# Designing a minibinder against Yersinia S-adenosylhomocysteine hydrolase

The target is S-adenosylhomocysteine hydrolase from Yersinia.

Target sequence, possibly a single domain: MLLKQKLLRSIANRKGIVVLRSELEHLGSKSQVSKALSELVKEGVLIRVSLGVYAKTRFNRFAGKRTVAAPFETVVEETFKKLNVKVTQGKALEDYNAGRTTQIPMQLQVRTPGRKISRNITVSGKNVKYEKTYG

Starting binder sequence: DEIDFWIFVSEHLPKNDRGFLKILRRVKREAKRKGLSHKEEMRRLEKAVMRMLRRRGIKVLAQ

This is the structural model for those sequences.
């Protein structure tokens, strides 16, 4: 079975939308896995969210093509969970989720209590902003 | 389907897009006035937004 086929099978069997490269490194050499993941991104099967972090895609009938398979906020939440980074939602998202506003947050701010985080997380041109970062 | 619509909109529209907000307000008013179900309201919203995006030259519908 080709490495890409092994990767696709493993990714499909996993719950959630986000997959780390480190979760797949048992399937081949580090360089082989990295190359195969790059090819899957180029083909539109995955989207690279951050260094070593990928998200599943699926066909979106509105776009007429593959898009990330979950809302931006869900992708970010799963990413931080898998990276063991404790975060809390920012005010704009908190207000929307609580029904205090109907305005959809177009950018996501998170809080990282007691930890300085500057990791670049990007999905389709949206970036994570960090509230009250140490600097 | 509804989730896919919001994913698509978020990828193509800037923050606080005036055209989108006008459509959203118009569809919401019509739904209230006519007593439309959520499903009917979303169908109208989807149709109007997709029409606006096509007018702006954004490609929709691929196999």
């Amino acid at each position: 079975m080709l490495l890409k086929q092994k990767l696709l099978r493993s990714i499909a069997n996993r719950k959630g939308i986000v997959v780390l490269r480190s979760e797949l490194e048992h399937l081949g050499s580090k360089s082989q896995v990295s190359k195969a993941l790059s090819e899957l991104v180029k083909e539109g099967v995955l989207i690279r969210v951050s260094l070593g972090v990928y998200a599943k895609t699926r066909f979106n009938r509105f776009a007429g093509k593959r898009t990330v398979a979950a809302p931006f906020e869900t992708v970010v939440e799963e990413t931080f969970k898998k990276l063991n980074v404790k975060v809390t939602q920012g005010k704009a998202l908190e207000d929307y989720n609580a029904g205090r506003t109907t305005q959809i947050p177009m950018q996501l701010q998170v809080r990282t209590p007691g930890r300085k985080i500057s990791r670049n997380i990007t999905v389709s041109g949206k970036n994570v902003k960090y509230e009250k970062t140490y600097g | 389907d509804e989730i896919d619509f919001w994913i698509f909109v978020s990828e193509h529209l800037p923050k606080n897009d005036r055209g989108f907000l006008k459509i959203l307000r118009r569809v919401k008013r019509e739904a209230k006035r006519k007593g439309l179900s959520h499903k009917e309201e979303m169908r109208r919203l989807e149709k109007a937004v997709m029409r606006m995006l096509r007018r702006r030259g954004i490609k929709v519908l691929a196999q």

All structures and binding effects described here are predicted by computation, and none has been measured in the laboratory.

## Helix 1 and the binder's C-terminal region

The first mutant combines I7M and F8W in helix 1 with A62Y in the tail, and one would expect it to bind more weakly than the starting design, which remains the template. Originally, Ile7 rests on target Ala70 and Phe8 on target Phe62 and Ala63, while binder Ala62 has no stable partner. The mutant cannot be placed reliably on the target. Crowding by larger side chains is plausible, but no single substitution can be blamed.

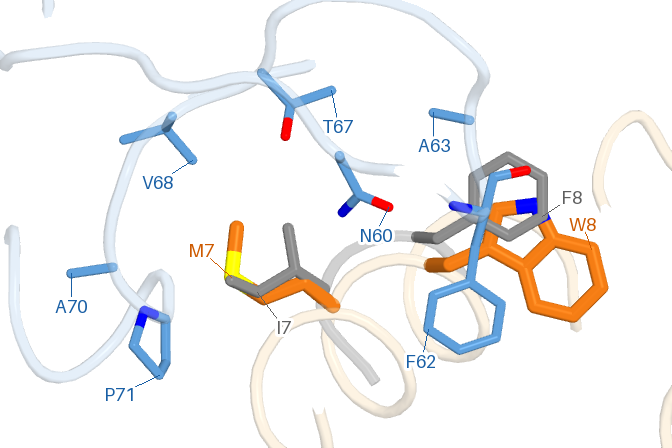
I7M and F8W near target Phe62, Ala63 and Ala70, with old side chains gray, new ones orange and target residues blue. Throughout, dashed lines are the polar contacts of just the one model drawn; the text goes by what most predictions agree on, which may be fewer bonds.

The E11M mutant is predicted to perform better than the template and replaces it. In helix 1, Glu11 touches target Thr67 and hydrogen-bonds to target Ser124; methionine keeps only Thr67. The binder shifts, bringing Ile7 against target Ala69 and Ser10 against target Pro71, with a hydrogen bond from Ser10 to the target's Phe72 backbone. Ile3 and Trp6 lose their packing on target Pro71 and Ile104, respectively. An uncharged, hydrophobic side chain may let the helix settle more favorably.

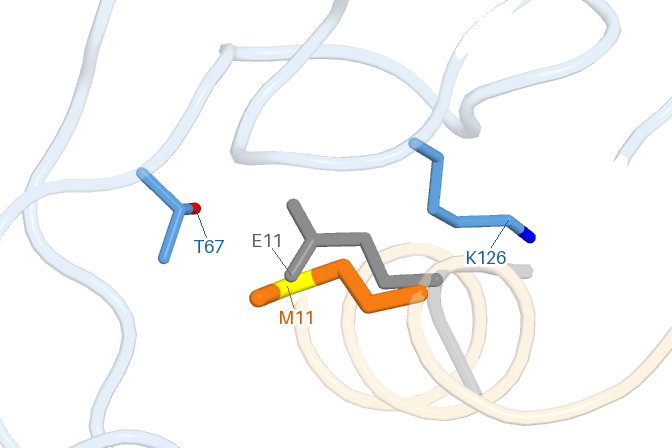
E11M beside target Thr67 and Lys126, with the old binder overlaid on the new pose.

When W6R is introduced, the modelled complex is about as tight as before, so the template stands. Trp6 now only grazes target Pro71, and arginine finds no lasting partner, suggesting that this helix position contributes little. Elsewhere, Lys15 reaches target Glu73 while Met11 leaves target Thr67.

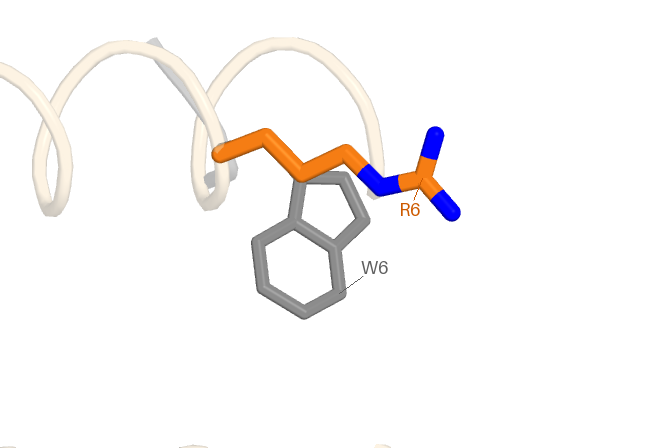
W6R, with no target residue near enough to draw.

Carrying D1W, W6L and R56E, the binder is expected to attach far less firmly, and the set is dropped. All the original residues are peripheral: Asp1 brushes target Arg61 and Phe62, Trp6 target Pro71, and Arg56, in helix 3, target Ile104. The mutant has no dependable binding arrangement, and such light contacts do not explain so large a loss.

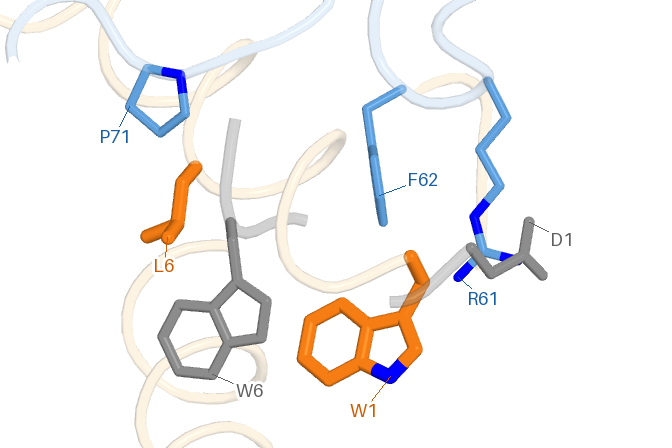
D1W and W6L with target Arg61, Phe62 and Pro71.

With I7W, predicted binding deteriorates relative to the template, so Ile7 stays. Isoleucine fits against target Ala69, Ala70 and Pro71, whereas the tryptophan mutant's placement is uncertain. Such small target residues probably bring the helix close, leaving too little room for an indole ring.

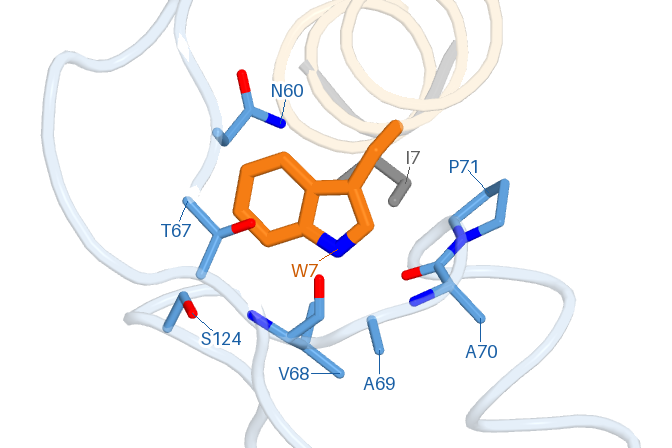
I7W laid onto the earlier pose, near target Ala69, Ala70 and Pro71.

One would expect the R56K mutant to bind about as tightly as the template, which is retained. Arginine's marginal contact with target Ile104 gives way to a lysine with no steady contact. The positive charge is preserved, and little seems to depend on that touch.

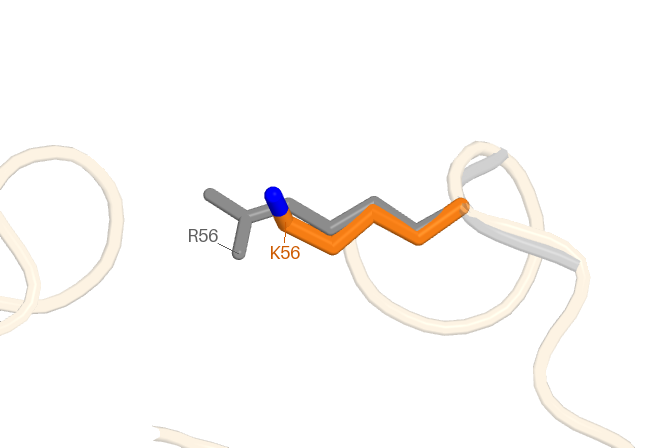
R56K, with the old binder overlaid on the new pose and no target residue close enough to show.

The D1Y mutant performs on par with the template in the predictions and is not adopted. Asp1 skims target Arg61 and Phe62, while tyrosine settles on nothing. As the binder shifts, Glu2 forms a salt bridge with target Arg61, Ile3 meets target Pro71 and Phe20 meets target Ile104. These gains may offset Ile7 leaving target Ala69 and Ser10 leaving target Pro71 and Phe72.

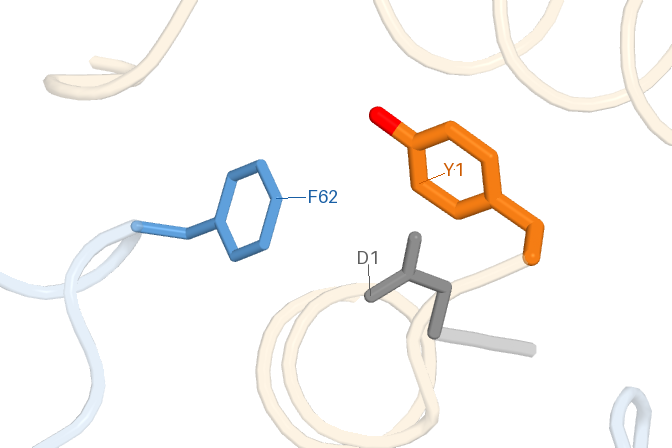
D1Y near target Phe62, with the old binder overlaid on the new pose.

## Around target Arg58 and Phe62

When F8L is introduced, the predicted complex is far tighter, and this mutant becomes the template. Phe8 lies against target Phe62 and Ala63; the smaller leucine keeps only Phe62. Asp4 now packs against target Arg61 and hydrogen-bonds to its backbone, Met11 moves from target Thr67 to Phe72, and binder Ala62 leaves target Phe62. The benefit may come from these surrounding adjustments more than from leucine's own packing.

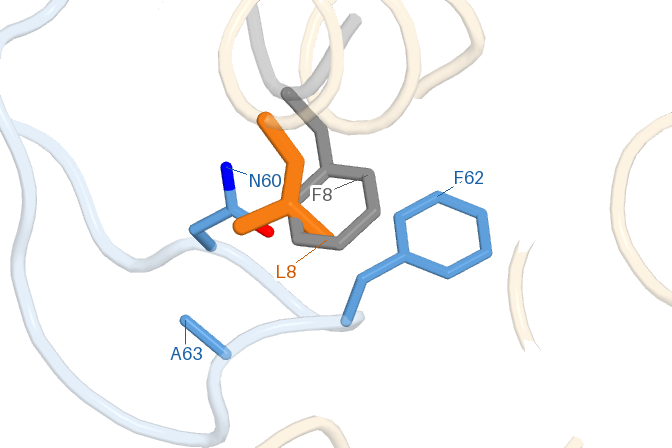
F8L with target Asn60, Phe62 and Ala63.

Carrying I3L, the binder is expected to attach with about equal firmness, so the template keeps isoleucine. Ile3, early in helix 1, scarcely reaches target Arg58 and Ala69, while leucine sits against Arg58 and Pro71. Moving the side chain's branch point adds contact without a clear predicted benefit.

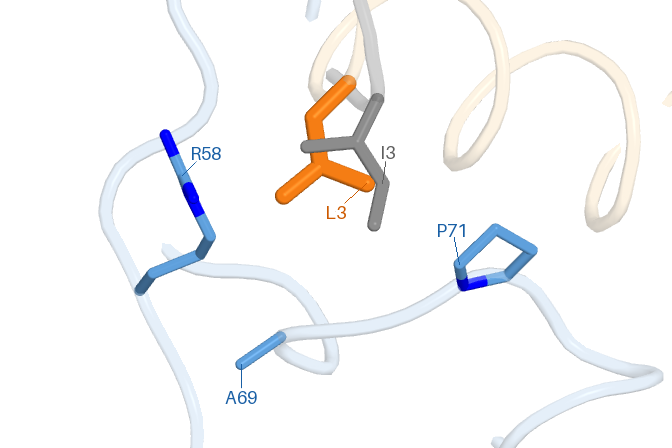
I3L near target Arg58, Ala69 and Pro71, with the old binder overlaid on the new pose.

With F5Y, computed binding deteriorates sharply, and the template is kept. Either ring at this helix 1 position packs against target Phe62, and the contact lost is elsewhere, between Asn16 and target Tyr96. That hardly explains the size of the drop. One possibility is that the added hydroxyl is buried without a hydrogen-bond partner.

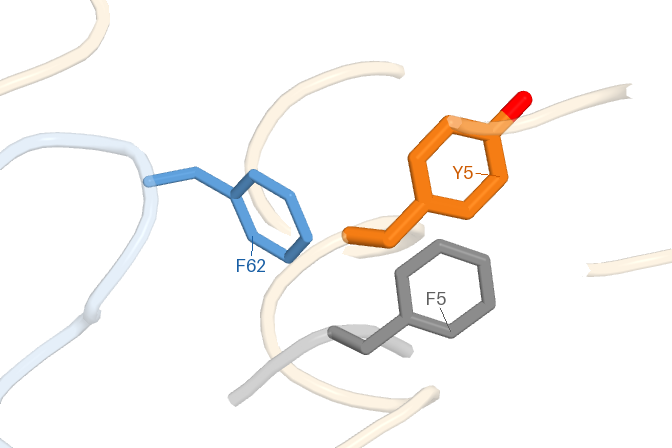
F5Y beside target Phe62.

## The tail, helix 2 and the helix 1 face

One would expect the Q63Y mutant to bind more weakly than the template, so Gln63 stays. At the binder's last position, both glutamine and tyrosine hydrogen-bond to target Arg61 and lie against target Phe62. The contacts leave the difference unexplained.

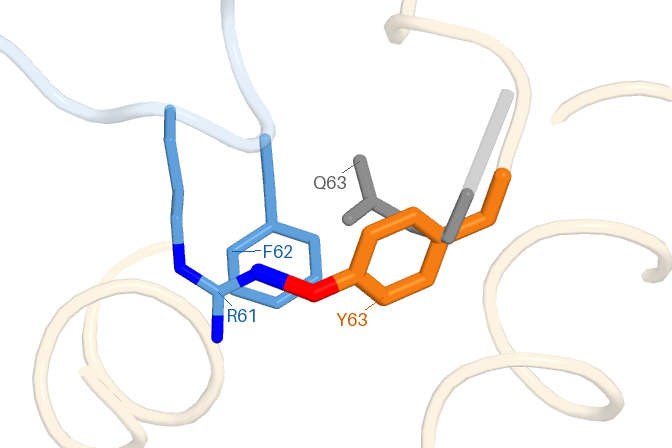
Q63Y near target Arg61 and Phe62, with the old binder overlaid on the new pose.

The mutant combining L13G, L21F and L61I is predicted to perform far worse than the template and is discarded. Loop residue 13 trades a faint contact with target Lys126 for one with Met106. In helix 2, Leu21 only brushes target Tyr96, whereas phenylalanine engages target Gln103, Ile104 and Met106. In the tail, Ile61 keeps the backbone hydrogen bond to target Phe62 but loses target Gly64. Pro14 and Asn16 also lose target contacts, so glycine may loosen their loop, although its effect is not isolated.

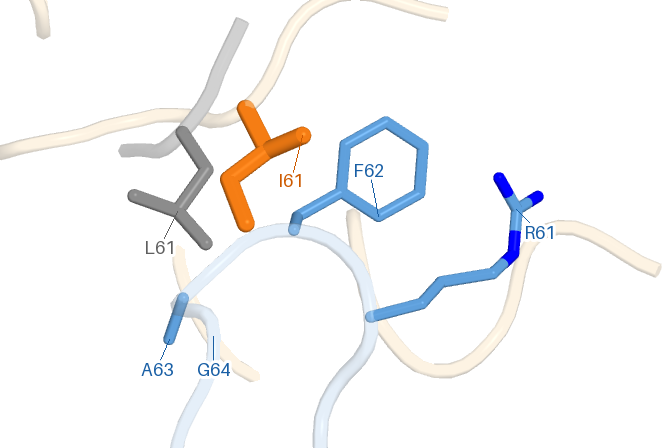
L61I with target Arg61, Phe62, Ala63 and Gly64.

When I3E, M11Q and L21R are introduced together, the modelled complex is weaker, and the template stands. Glu3 gains a salt bridge to target Arg58, while Arg21 has no stable partner. Met11's packing against target Phe72, Val123 and Lys126 fades to glancing contact with glutamine, and the binder shifts, separating Asp4 from target Arg61. A preference for a nonpolar residue at position 11 would fit both this result and E11M, though the other substitutions may contribute.

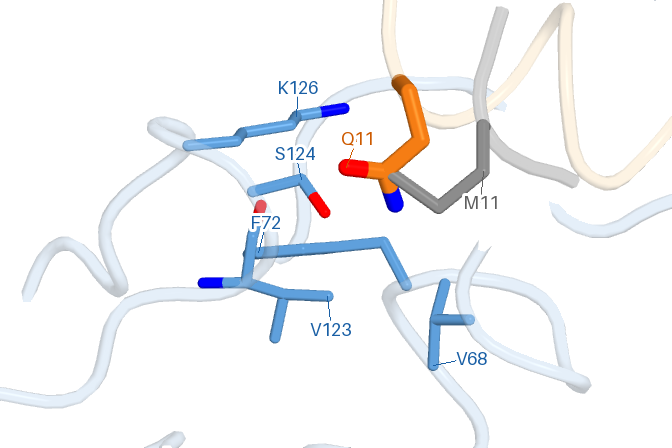
M11Q with target Val68, Phe72, Val123, Ser124 and Lys126.

Carrying I3L, L8F and K15P, the binder is predicted to attach more firmly, and all three enter the template. Leu3 rests on target Arg58, and the restored Phe8 covers target Ala63 as well as Phe62. Where Lys15 has no steady contact, Pro15 lightly touches target Glu73, Ile104 and Pro105. In the tail, Val60 takes over packing on target Phe62 from Leu61 and Gln63.

Proline may help by stiffening its loop, but K15P is never tested alone. Since phenylalanine returns here after losing to leucine earlier, the best choice at position 8 may depend on the surrounding sequence.

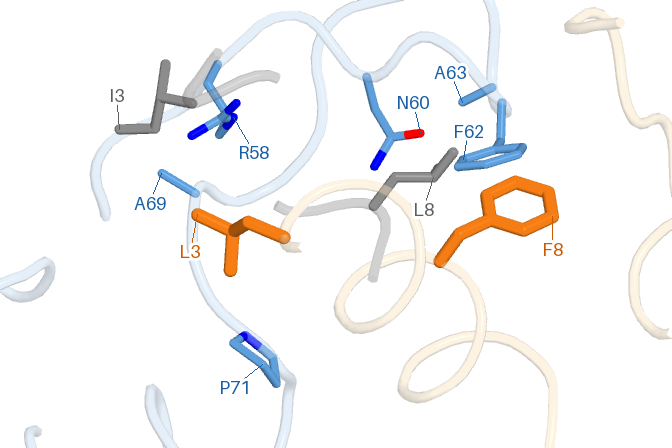
L8F and I3L with target Arg58, Phe62, Ala63 and Pro71.

## Helices 1 and 3 and the target's Arg61–Phe62 loop

With F5V, predicted binding deteriorates, so Phe5 is retained. Valine still touches target Phe62, but Asp4 loses its packing on target Arg61 and Phe62, and Glu46 loses its salt bridge to Arg61. New contacts, including Val49 against target Phe62, apparently do not compensate. Together with F5Y, this suggests a site suited to a large, wholly nonpolar ring.

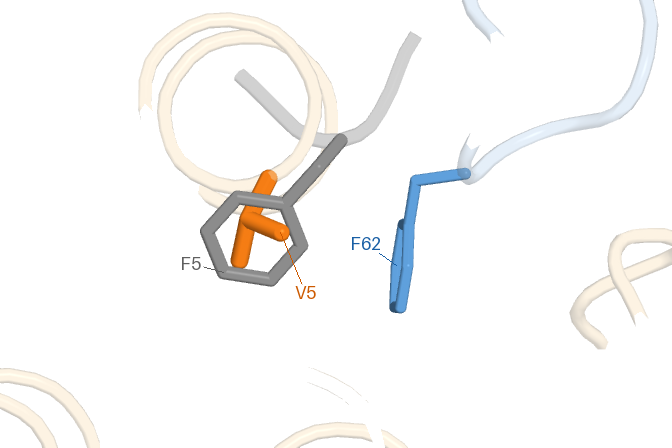
F5V beside target Phe62, with the old binder overlaid on the new pose.

One would expect the H12N mutant to bind about as tightly as the template, and it is not carried forward. Neither residue, at the end of helix 1, makes a lasting target contact, which probably explains the tolerance. Ile7 additionally reaches target Val68, to no evident effect.

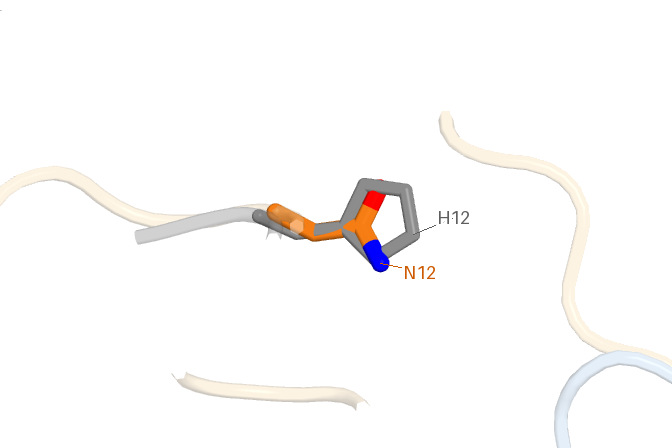
H12N, with the old binder overlaid on the new pose and no target residue within drawing range.

The E46L mutant performs far worse than the template in the predictions, so Glu46 stays. From helix 3, glutamate both lies against target Phe62 and forms a salt bridge with target Arg61; leucine supplies only the packing. Asp1 and Leu3 also lose target Arg58, and Asp4 loses its hydrogen bond to the Arg61 backbone. The charge pair probably helps organize this wider network.

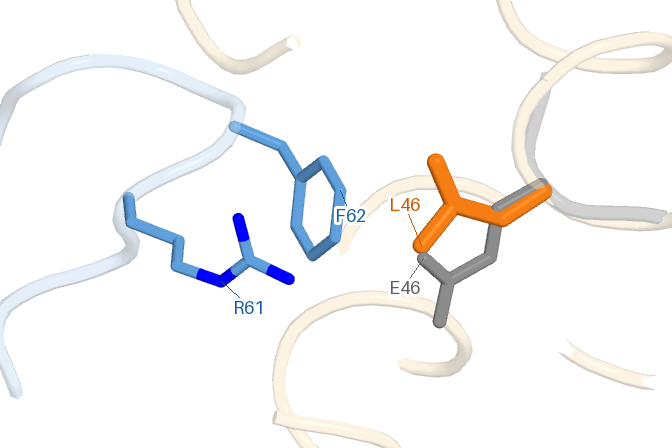
E46L near target Arg61 and Phe62, with the old binder overlaid on the new pose.

When D4A, L24I and M50Q are introduced, the computed complex is far weaker, and the template is unchanged. Ala4 keeps a backbone hydrogen bond to target Asn60 and contact with target Phe62, but lacks the carboxylate that engages target Arg58 and the Arg61 backbone. In helix 3, Gln50 only grazes target Phe62, where Met50 packs. Residue 24, previously without a stable contact, just reaches target Gln103. The binder shifts, and Asp1 switches from target Arg58 to Arg61. Lost charge pairing and lost hydrophobic cover are both plausible causes, and this mutant cannot separate them.

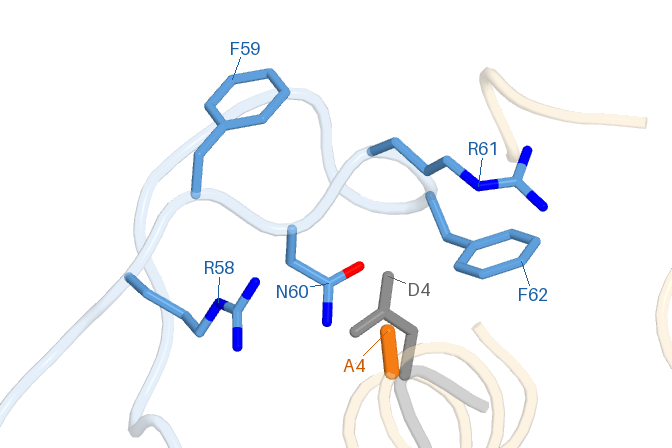
D4A with target Arg58, Phe59, Asn60, Arg61 and Phe62.

## The whole interface

The best design carries I3L, E11M and K15P, with position 8 back at phenylalanine. It has a confidently modelled interface and is predicted to bind far better than the starting design.

Final sequence: DELDFWIFVSMHLPPNDRGFLKILRRVKREAKRKGLSHKEEMRRLEKAVMRMLRRRGIKVLAQ

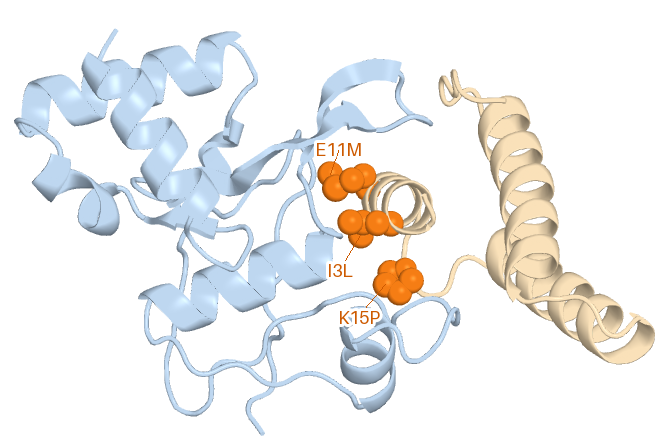
The final complex, with the target pale blue, the binder pale orange and side chains that differ from the start as orange spheres.

The predictions favor a binder that surrounds target Phe62 with hydrophobic side chains, here Phe5, Phe8, Met50 and Val60, while Leu61 pairs with its backbone. Position 5 prefers phenylalanine to tyrosine or valine, and position 8 takes leucine or phenylalanine, perhaps according to context. Beside this cluster they favor acidic residues, with Asp4 facing target Arg58 and Glu46 facing target Arg61; the evidence is most direct for Glu46.

Along helix 1, the predictions favor a moderately sized aliphatic residue at position 7, against target Ala69 to Pro71, and methionine at position 11, against target Phe72 and Val123. Binder positions 1, 3, 6, 12 and 56 each tolerate the single substitution tried there. The changes to avoid, on these predictions, are tryptophan at position 7, tyrosine at 5 or 63, a small side chain at 5, and giving up the salt bridge at 46 for hydrophobic packing alone.